The site considered here poses a mixed chemical problem. Its rim carries positive lysines, its loops offer polar side chains and exposed backbone, and between them lie patches of leucine, methionine and tyrosine. A binder has to match charge at the edges, bury apolar surface in the middle and hydrogen bond to the loops, all with the same few side chains. The target is a transglycosylase SLT domain-containing protein, possibly shown here as a single domain; enzymes of this family cleave the peptidoglycan of bacterial cell walls.

Target sequence: MGITPAYGYNPNIESYKLYAHMKLLNDKQYRCLVTLWNLESKWNPKADNPKSSAYGIPQLLNMSETNPYKQIDLGIKYITYHKIYKGDMCKALERHKKVGHY

The binder is an antibody Fv, with heavy chain HC and light chain LC, and each chain is numbered sequentially from its first residue.

Starting design: VH: EVQLVESGGGLVQPGRSLKLSCLASGSSLSNYNMKWIRQAPGKGLEWVASIYEDINLIYYADTVKGRFTISRDNARNTLYLQMTSLRSEDTALYYCAAEYLSKISPPRDFWGPGTVVTVSS VL: EIVLTQSPTTMAASPGEKVTLNCLASSSVRQITWYQQKSGASPKLWIYGTSNLASGVPNRFSGSGSGTSYSLAISSMEAEDVATYYCLHLSADPPDTFGAGTKLELK

Here is the predicted structure of the unmutated complex.
């Protein structure tokens, strides 16, 4: 099937967001995470920060994972076990709004 | 710049315990992800354990799980490795390493000179 | 878990010779780190992010690769380059994985 997607359309991002929604099972947390990772990478699993080791959808340091769904798992794990965020995606977003990263 | 100096190595019999220390100076340990890496005589580097500055997870190599405990004391600026049930294959030079990661700068790391642990009957 | 296979195990090179050391990952990774260790010394970060030289590393060194195949190259061997070189896969979620090392000697 040779159908080219419409310009600017990326169906894979909706699949990434759906996966994150099912992992969180919380609409407020999901909305905060969507906003956060849109600011970080625009949900691009190949987003590469040339100034650091940050990479992928969650822009984690030392991110070596290329699979988008595994990147999402690692990003949620980072926020979940973070000493300050303690699993609250909205606290991570709040940090990003204050200092430009989480 | 952090400077790291390990201590507490020595000769011990199999089955015994030993506690390694890594004293940091020049900077607070709380600024770094801390690691223990070991090198058996004539062999390569092997990661042993990691403790992170920003998350509550601690990681161990499968070869040491259940026997070794990494911890840090920020007030004393010291990293520890408590080793129990020591085996001959734990014989190695044990390095303490600090990893600095930032979204706005290149990674840097700092290593101590290591402390020797010999497990022999 | 990622397994890194370094080759050759030992290499000898004459002064001025081009050197290439290889690191093969068991599955695709985003990047590889390289360490240099001279006899009797602690390892030093040499190359990070596959291709970026750490501070103080001479420009004759370079790193490259993608997917499963990575390399460290020296455009012109010098006596001070005698060392063992380790590739390393750093992960946001350990384990961190070292290769077994390549010992580079002067021919």
């Amino acid at each position: 099937m040779g159908i080219t997607p419409a310009y600017g359309y990326n169906p894979n991002i909706e699949s990434y967001k759906l996966y994150a929604h099912m992992k969180l099972l919380n609409d407020k947390q999901y909305r905060c995470l969507v906003t956060l990772w849109n600011l970080e990478s625009k949900w691009n699993p190949k987003a590469d920060n040339p100034k650091s080791s940050a990479y992928g959808i969650p822009q984690l340091l030392n991110m070596s994972e290329t699979n988008p769904y595994k990147q999402i798992d690692l990003g949620i794990k980072y926020i979940t076990y973070h000493k300050i965020y303690k699993g609250d995606m909205c606290k991570a977003l709040e940090r990003h709004k204050k200092v430009g990263h989480y | 710049e952090v400077q790291l100096v390990e201590s507490g190595g020595g000769l011990v019999q199999p089955g015994r315990s030993l506690k390694l220390s890594c004293l940091a100076s020049g900077s607070s340990l709380s600024n770094y992800n801390m690691k223990w890496i070991r090198q058996a005589p004539g062999k390569g580097l092997e990661w042993v354990a990691s403790i992170y500055e920003d998350i509550n997870l601690i990681y161990y190599a499968d070869t040491v799980k259940g026997r070794f405990t990494i911890s840090r004391d920020n007030a004393r600026n010291t990293l520890y490795l408590q080793m129990t049930s020591l085996r001959s294959e734990d014989t190695a030079l044990y390095y303490c390493a600090a990893e600095y990661l930032s979204k706005i700068s290149p990674p840097r790391d700092f290593w101590g000179p290591g402390t020797v642990v010999t497990v022999s009957s | 878990e990622i397994v890194l296979t370094q080759s050759p195990t030992t290499m000898a090179a004459s002064p001025g010779e081009k050197v290439t050391l290889n690191c093969l990952a068991s599955s695709s990774v985003r990047q590889i780190t390289w360490y240099q260790q001279k006899s009797g010394a602690s390892p030093k970060l040499w190359i990070y992010g596959t291709s970026n030289l750490a501070s103080g590393v001479p420009n004759r060194f370079s790193g490259s690769g993608s997917g499963t195949s990575y390399s460290l190259a020296i455009s012109s061997m010098e006596a001070e380059d005698v060392a063992t070189y380790y590739c390393l896969h750093l992960s946001a979620d350990p384990p961190d994985t070292f290769g077994a090392g390549t010992k580079l000697e002067l021919k």

Every structure and every binding outcome described below is computed, not measured. In the starting model, HC Lys103 forms a salt bridge with target Glu40, and LC Arg30 forms one with target Asp48. HC Leu57 and HC Leu101 cover apolar surface, while the second heavy-chain loop, CDR-H2, runs along target Tyr78, Tyr81 and Lys83. In each round, substitutions are made in the best design so far, the parent sequence.

## Round 1: HC tyrosine 52 to aspartate

The substitution is HC tyrosine 52 to aspartate, in CDR-H2. In the parent sequence Tyr52 makes only slight contact with target Lys83. With this substitution, binding is predicted to come out weaker than for the parent sequence, which is retained. Asp52 still only grazes Lys83. An acid near a lysine looks favourable on charge, so the likelier cost is the loss of the large aromatic ring.

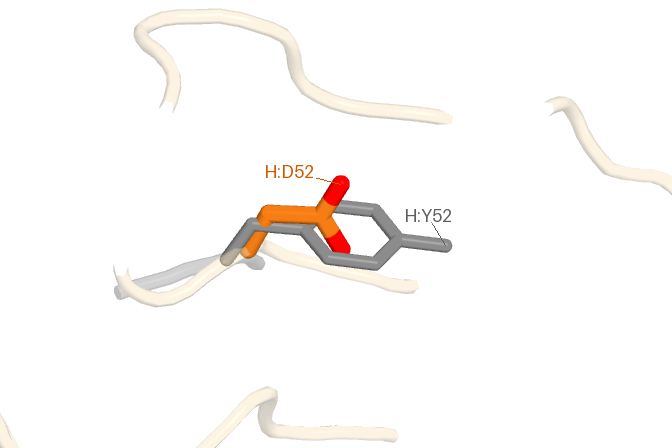
HC tyrosine 52 to aspartate, with the old side chain in gray and the new one in orange; no target residue, which would be blue, lies close enough to be drawn. Throughout, dashed lines are the polar contacts of just the one model drawn; the text goes by what most predictions agree on, which may be fewer bonds.

## Round 2: LC glutamine 31 to threonine

The substitution is LC glutamine 31 to threonine, in CDR-L1, where Gln31 lightly touches target Ser53. As long as it is included, the binder is predicted to underperform the parent sequence by a wide margin, and the parent stays in place. The model settles on no reliable arrangement for the variant, so no new contacts can be described. Threonine is shorter than glutamine, but so slight an original contact does not explain so large a loss.

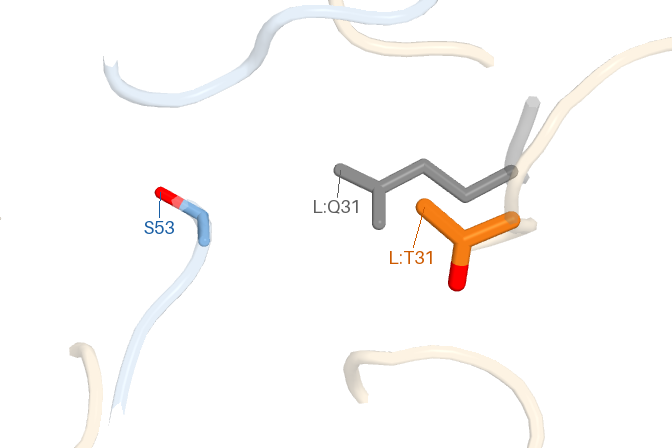
LC glutamine 31 to threonine, beside target Ser53.

## Round 3: HC serine 105 to threonine

The substitution is HC serine 105 to threonine, in CDR-H3. Ser105 sits at the edge of the interface, lightly touching target Lys51 and Ser52. If this substitution is made, predicted binding stays put, and the parent sequence is kept. Thr105 has the same light contacts. The two side chains are both small and both carry a hydroxyl, which probably accounts for the similarity.

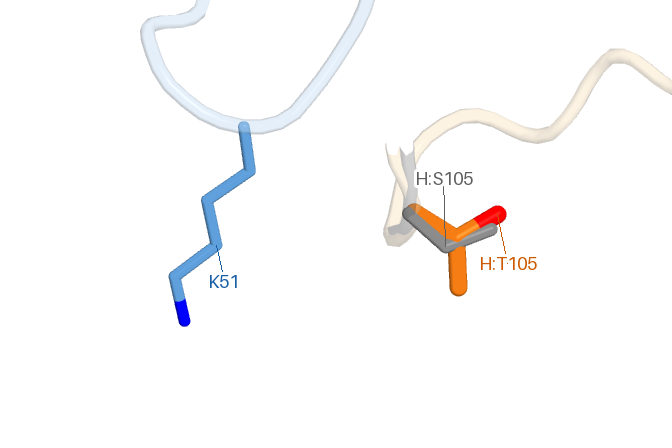
HC serine 105 to threonine, near target Lys51.

## Round 4: HC leucine 57 to glutamate

The substitution is HC leucine 57 to glutamate, in CDR-H2. Leu57 rests against target Lys77 and Tyr81. Predicted binding is severely weakened relative to the parent sequence, which is retained. The variant has no dependable modelled pose. Glutamate could in principle attract Lys77, yet it is charged where leucine offered an apolar surface, and that loss is the probable reason.

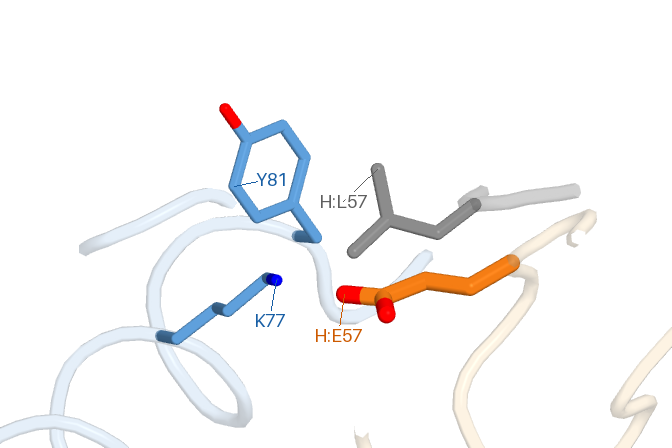
HC leucine 57 to glutamate, laid onto the pose of the earlier design, with target Lys77 and Tyr81.

## Round 5: HC asparagine 33 to glutamate with LC alanine 92 to isoleucine

Two substitutions are made together: HC asparagine 33 to glutamate, in CDR-H1, and LC alanine 92 to isoleucine, in CDR-L3. Asn33 has no steady contact with the target, whereas Ala92 exchanges a backbone-to-backbone hydrogen bond with target Asn62. Per the computation, the pair appears to compromise binding badly, and the parent sequence stands. Neither new residue can be placed with confidence. The loss belongs to the pair, and this round alone cannot divide it.

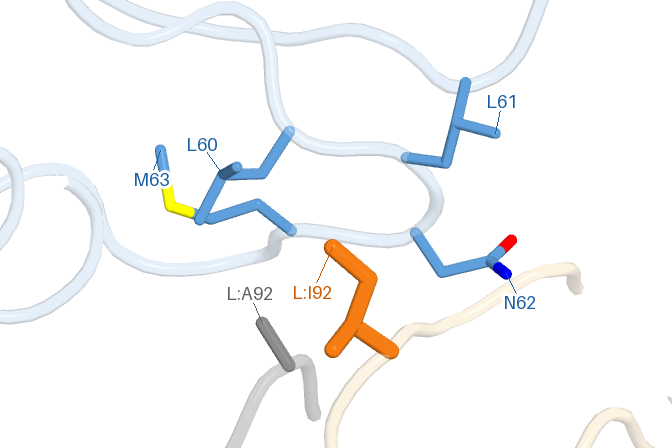
LC alanine 92 to isoleucine, facing target Leu60, Leu61, Asn62 and Met63.

## Round 6: HC tyrosine 52 to threonine

The substitution is HC tyrosine 52 to threonine, at the CDR-H2 position already tried as aspartate. The parent tyrosine again makes slight contact with target Lys83. With threonine here, binding is predicted to come out far weaker than for the parent sequence, which does not change. No trustworthy pose emerges. Threonine, like aspartate, lacks the aromatic ring, which may be what the position needs, although the faint contact with Lys83 does not itself explain a loss of this size.

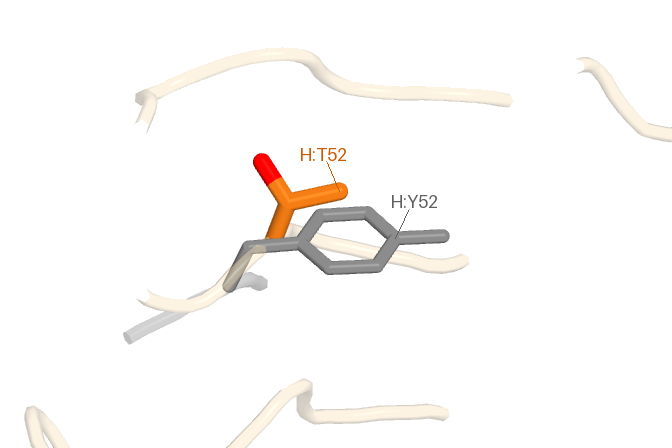
HC tyrosine 52 to threonine, with no target residue close enough to be drawn.

## Round 7: HC leucine 101 to phenylalanine

The substitution is HC leucine 101 to phenylalanine, in CDR-H3. Leu101 lies against target Leu61 and Asn62. As long as phenylalanine is included, the binder is predicted to fall far short of the parent sequence, which is kept. The model gives no confident placement for the new ring. Since both residues are apolar, the larger size of phenylalanine is the likelier difficulty.

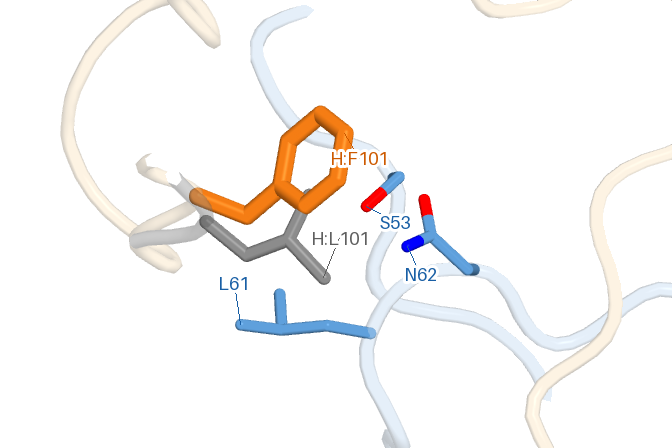
HC leucine 101 to phenylalanine, near target Ser53, Leu61 and Asn62.

## Round 8: HC asparagine 56 to tyrosine with HC lysine 103 to serine

Two substitutions are made together: HC asparagine 56 to tyrosine, in CDR-H2, and HC lysine 103 to serine, in CDR-H3. Asn56 shares a backbone-to-backbone hydrogen bond with target Tyr81 and rests on Lys83. Lys103 does much more: it pairs with target Glu40, its side chain hydrogen bonds to the backbone of Gln59, its own backbone hydrogen bonds to Asn49 and Ser52, and it lies over Ala54, Leu61 and His101. If both substitutions are made, predicted binding drops sharply, and the parent sequence remains. The new contacts cannot be read reliably. Serine has no charge to offer Glu40, a plausible part of the loss, but the two changes are not separated.

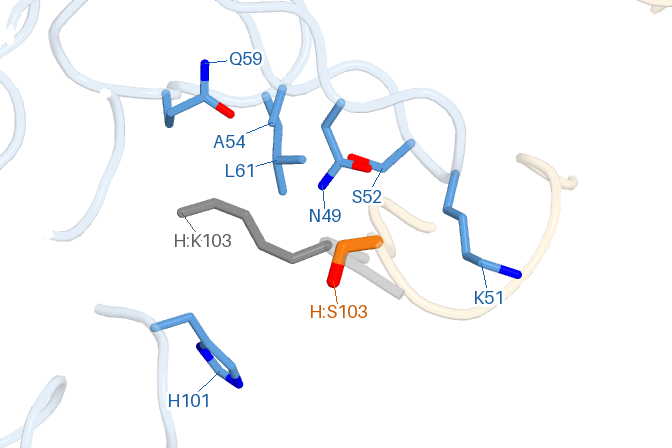
HC lysine 103 to serine, laid onto the pose of the earlier design, among target residues including Gln59, Leu61 and His101.

## Round 9: LC alanine 92 to isoleucine

The substitution is LC alanine 92 to isoleucine, now alone. As before, the alanine's contact is a backbone-to-backbone hydrogen bond with target Asn62. Predicted binding is improved relative to the parent sequence, and the variant becomes the new parent. Ile92 now lies against target Leu60, Asn62 and Met63, although the backbone hydrogen bond no longer appears. The larger apolar side chain probably suits the leucine and methionine here. The result also suggests that HC Asn33 to glutamate was the damaging member of the pair in round 5.

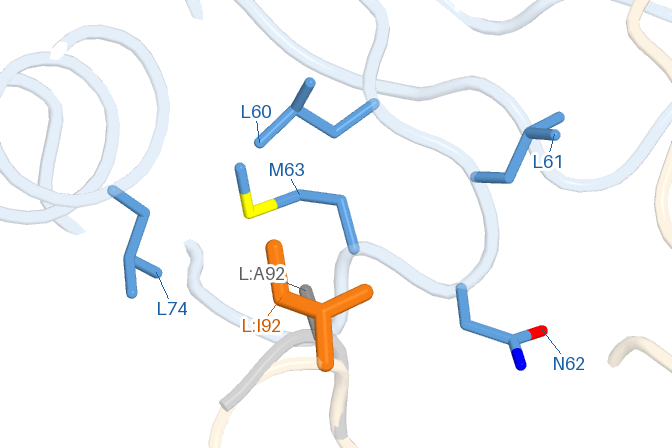
LC alanine 92 to isoleucine, with target Leu60, Asn62, Met63 and Leu74 among its neighbours.

## Round 10: HC leucine 101 to phenylalanine in the new parent

The substitution is HC leucine 101 to phenylalanine, repeated now that LC Ile92 is present. Leu101 still lies against target Leu61 and Asn62. Per the computation, the substitution appears to compromise binding severely, and the parent sequence is unchanged. Once more the model finds no reliable pose. The added bulk remains the likely problem, and Ile92 does not relieve it.

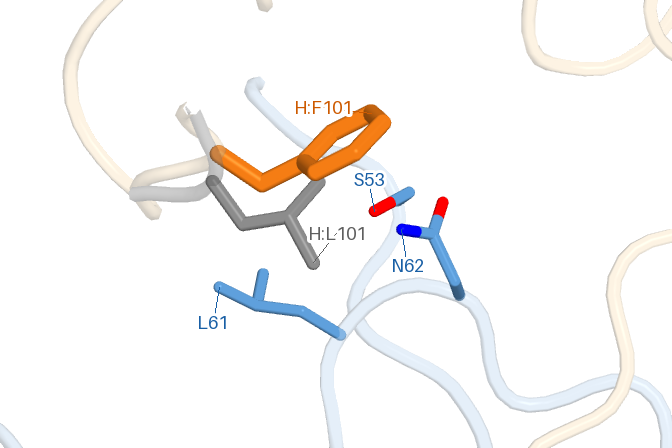
HC leucine 101 to phenylalanine in the design carrying LC Ile92, near target Ser53, Leu61 and Asn62.

## Round 11: LC arginine 30 to leucine

The substitution is LC arginine 30 to leucine, in CDR-L1. Arg30 forms a salt bridge with target Asp48, lies against Tyr55 and Ser64, and shares a backbone-to-backbone hydrogen bond with Ser64. With leucine here, binding is predicted to come out far weaker than for the parent sequence, which is retained. The variant's pose is too uncertain to interpret. Leucine cannot supply the positive charge that faces Asp48, which is the probable reason.

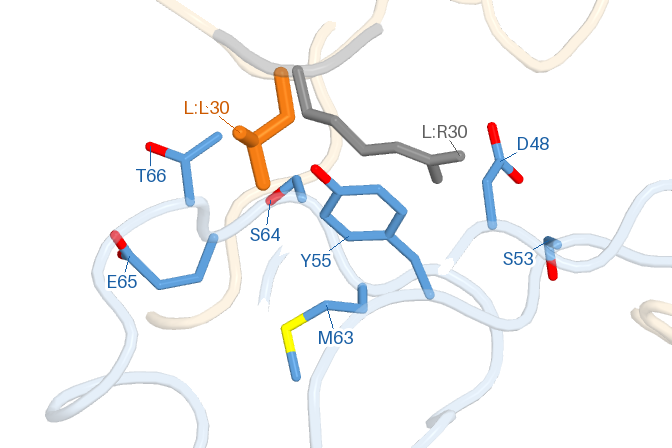
LC arginine 30 to leucine, laid onto the pose of the earlier design, with target Asp48, Tyr55 and Ser64 among the residues drawn.

## Round 12: HC isoleucine 104 to serine with LC aspartate 93 to phenylalanine

Two substitutions are made together: HC isoleucine 104 to serine, in CDR-H3, and LC aspartate 93 to phenylalanine, in CDR-L3. Ile104 lightly touches target Lys51, Ser52 and His101. Asp93 forms a salt bridge with Lys77 and rests on Leu74. As long as both are included, the binder is predicted to outbind the parent sequence, and the double variant becomes the new parent. Phe93 covers Leu74, Lys77 and Tyr78, Ser104 keeps light contact with Lys51 and Ser52, and neighbouring HC Ser105 gains a backbone-to-backbone hydrogen bond with Lys51. Apolar contact may replace the lost salt bridge, but the gain cannot be assigned to either substitution.

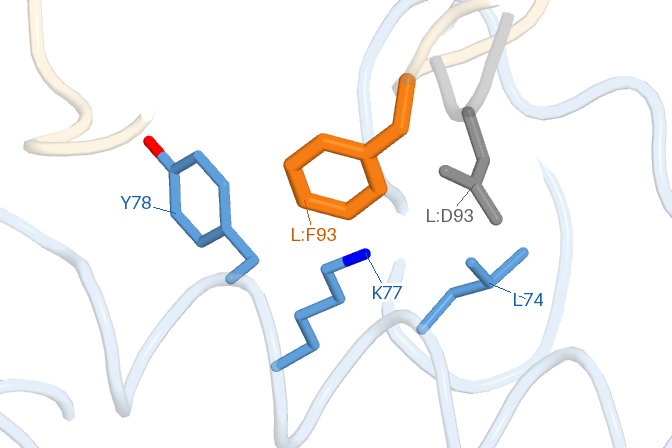
LC aspartate 93 to phenylalanine, beside target Leu74, Lys77 and Tyr78.

## Round 13: HC glutamate 53 to arginine

The substitution is HC glutamate 53 to arginine, in CDR-H2. The backbone of Glu53 hydrogen bonds to target Lys83. If this substitution is made, predicted binding goes up, and arginine joins the parent sequence. The listed contact is the same: the backbone of Arg53 hydrogen bonds to Lys83. Charge alone would argue against an arginine beside a lysine, so the contacts do not explain the gain.

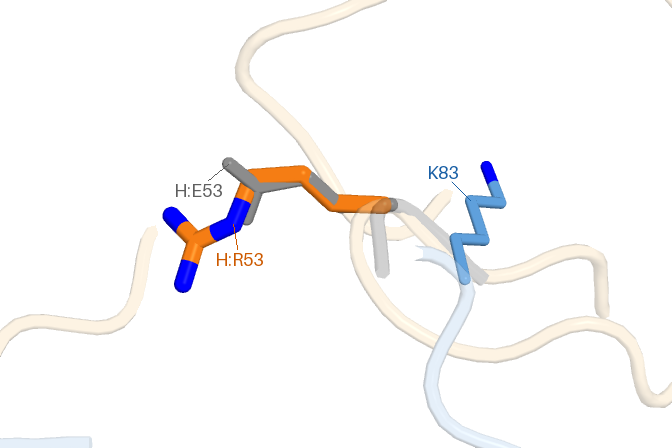
HC glutamate 53 to arginine, near target Lys83.

## Round 14: HC arginine 53 to histidine with LC valine 29 to tyrosine

Two substitutions are made together: HC arginine 53 to histidine, in CDR-H2, and LC valine 29 to tyrosine, in CDR-L1. Arg53 hydrogen bonds to target Lys83 through its backbone, and Val29 lightly touches Ser64. Predicted binding is essentially unchanged relative to the parent sequence, which is kept. His53 retains the backbone hydrogen bond, Tyr29 rests more fully on Ser64, and HC Asp54 gains contact with Tyr78, while HC Tyr52 loses its backbone hydrogen bond to Lys83. These gains and losses may roughly cancel.

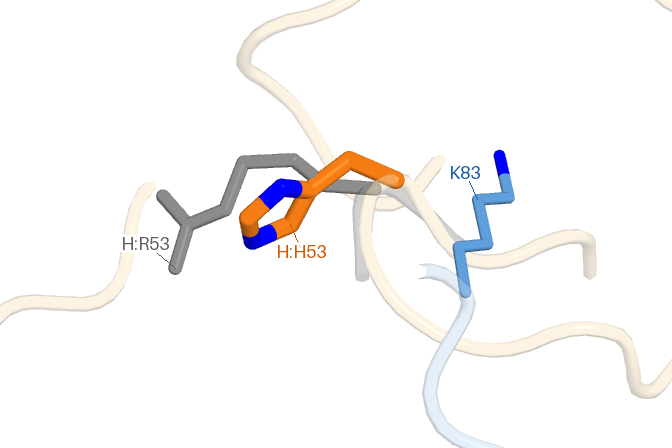
HC arginine 53 to histidine, near target Lys83.

## Round 15: HC aspartate 54 to lysine with HC leucine 57 to alanine

Two substitutions are made together in CDR-H2: HC aspartate 54 to lysine and HC leucine 57 to alanine. Asp54 rests on target His82 and shares a backbone-to-backbone hydrogen bond with Lys83, while Leu57 lies against Tyr81. Per the computation, the pair appears to compromise binding, and the parent sequence stands. Lys54 keeps the backbone hydrogen bond but not the contact with His82, Ala57 has no steady contact, and HC Tyr59 loses its hydrogen bond to Lys77. Alanine's smaller side chain is a likely contributor, though its share cannot be separated from that of Lys54.

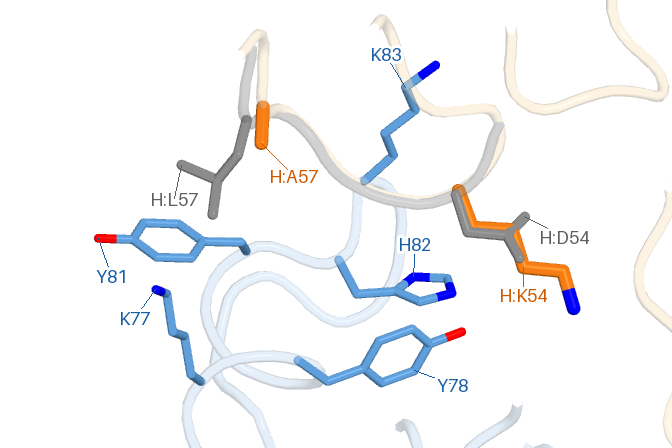
HC aspartate 54 to lysine and HC leucine 57 to alanine, with target Tyr81, His82 and Lys83 among the residues drawn.

## Round 16: LC phenylalanine 93 to aspartate

The substitution is LC phenylalanine 93 to aspartate, restoring the starting residue in CDR-L3. Phe93 covers target Leu74, Lys77 and Tyr78. With aspartate here, binding is predicted to come out about equal to the parent sequence, which is retained. Asp93 rests on Leu74 and regains the salt bridge with Lys77. HC Asp54 and HC Leu57 gain contact with Tyr78 and Lys77 respectively, while LC Ile92 loses its backbone-to-backbone hydrogen bond with Asn62. Charge pairing with Lys77 probably compensates for the lost aromatic surface. Phe93 therefore does not clearly account for the gain in round 12.

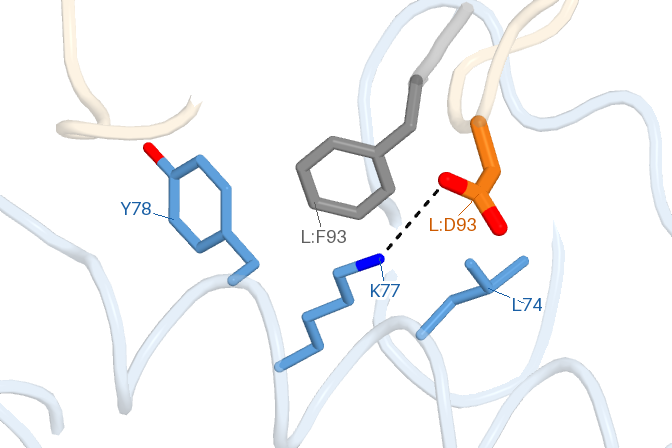
LC phenylalanine 93 to aspartate, beside target Leu74, Lys77 and Tyr78.

## Round 17: HC aspartate 54 to leucine

The substitution is HC aspartate 54 to leucine, in CDR-H2. Asp54 rests on target His82 and shares a backbone-to-backbone hydrogen bond with Lys83. As long as leucine is included, the binder is predicted to track the parent sequence closely, and the parent is not replaced. Leu54 preserves both contacts, although LC Phe93 loses its contact with Tyr78. The position probably does not depend on a negative charge.

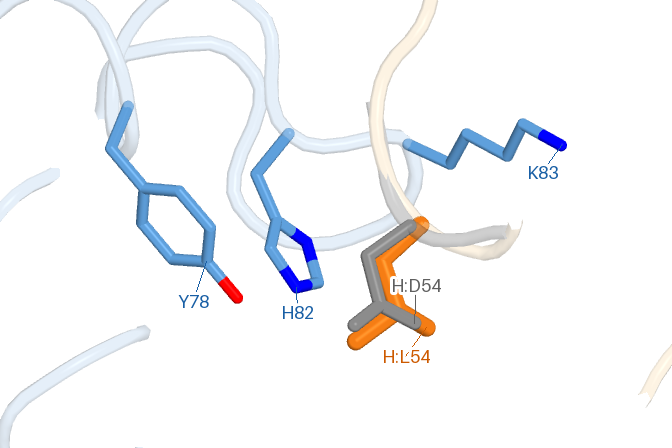
HC aspartate 54 to leucine, near target Tyr78, His82 and Lys83.

## The resulting design

The best design is the parent sequence left by round 13. It differs from the start by HC Arg53, HC Ser104, LC Ile92 and LC Phe93, and is predicted to bind far better than the start, with a confidently modelled interface. Whether it binds in reality is unknown.

Final design: VH: EVQLVESGGGLVQPGRSLKLSCLASGSSLSNYNMKWIRQAPGKGLEWVASIYRDINLIYYADTVKGRFTISRDNARNTLYLQMTSLRSEDTALYYCAAEYLSKSSPPRDFWGPGTVVTVSS VL: EIVLTQSPTTMAASPGEKVTLNCLASSSVRQITWYQQKSGASPKLWIYGTSNLASGVPNRFSGSGSGTSYSLAISSMEAEDVATYYCLHLSIFPPDTFGAGTKLELK

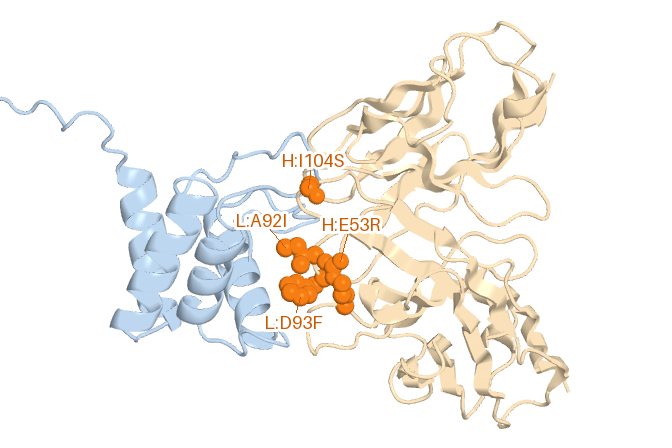
The whole final complex, with the target in pale blue, the binder in pale orange, and the side chains that differ from the start shown as orange spheres.

## What this target wants from a binder

The predictions favor an apolar centre held by charged and polar contacts. At LC 92, isoleucine is preferred to alanine, consistent with the apolar surface of target Leu60 and Met63. HC 101 favors leucine against target Leu61 and Asn62; phenylalanine fails there in two different parents. HC 57 also appears to want an apolar side chain of leucine's size against target Tyr81: glutamate is strongly disfavored, and alanine is weaker, though tested only alongside Lys54.

Charge matters at particular points. LC Arg30 is worth keeping, since leucine in its place is costly. HC Lys103, which pairs with target Glu40, also looks valuable, but its replacement by serine was tested only together with a change at Asn56. LC 93 accepts either aspartate, which pairs with target Lys77, or phenylalanine, which covers its surroundings.

In CDR-H2, HC Tyr52 is best left aromatic, as both smaller replacements weaken predicted binding. Arginine is favored over glutamate at HC 53 for reasons the contacts do not show, and histidine appears tolerable there in combination with LC Tyr29. HC 54 tolerates leucine, while lysine is doubtful because it was tried only with Ala57. HC 105 accepts serine or threonine. Serine at HC 104 arrived with LC Phe93 and may contribute to that gain, but it was never tested alone.

The predictions advise against glutamate at HC 33, judging from rounds 5 and 9 together, and against threonine at LC 31. Both positions make little or no direct contact with the target, a reminder that a residue can matter to the predicted complex without touching its partner strongly.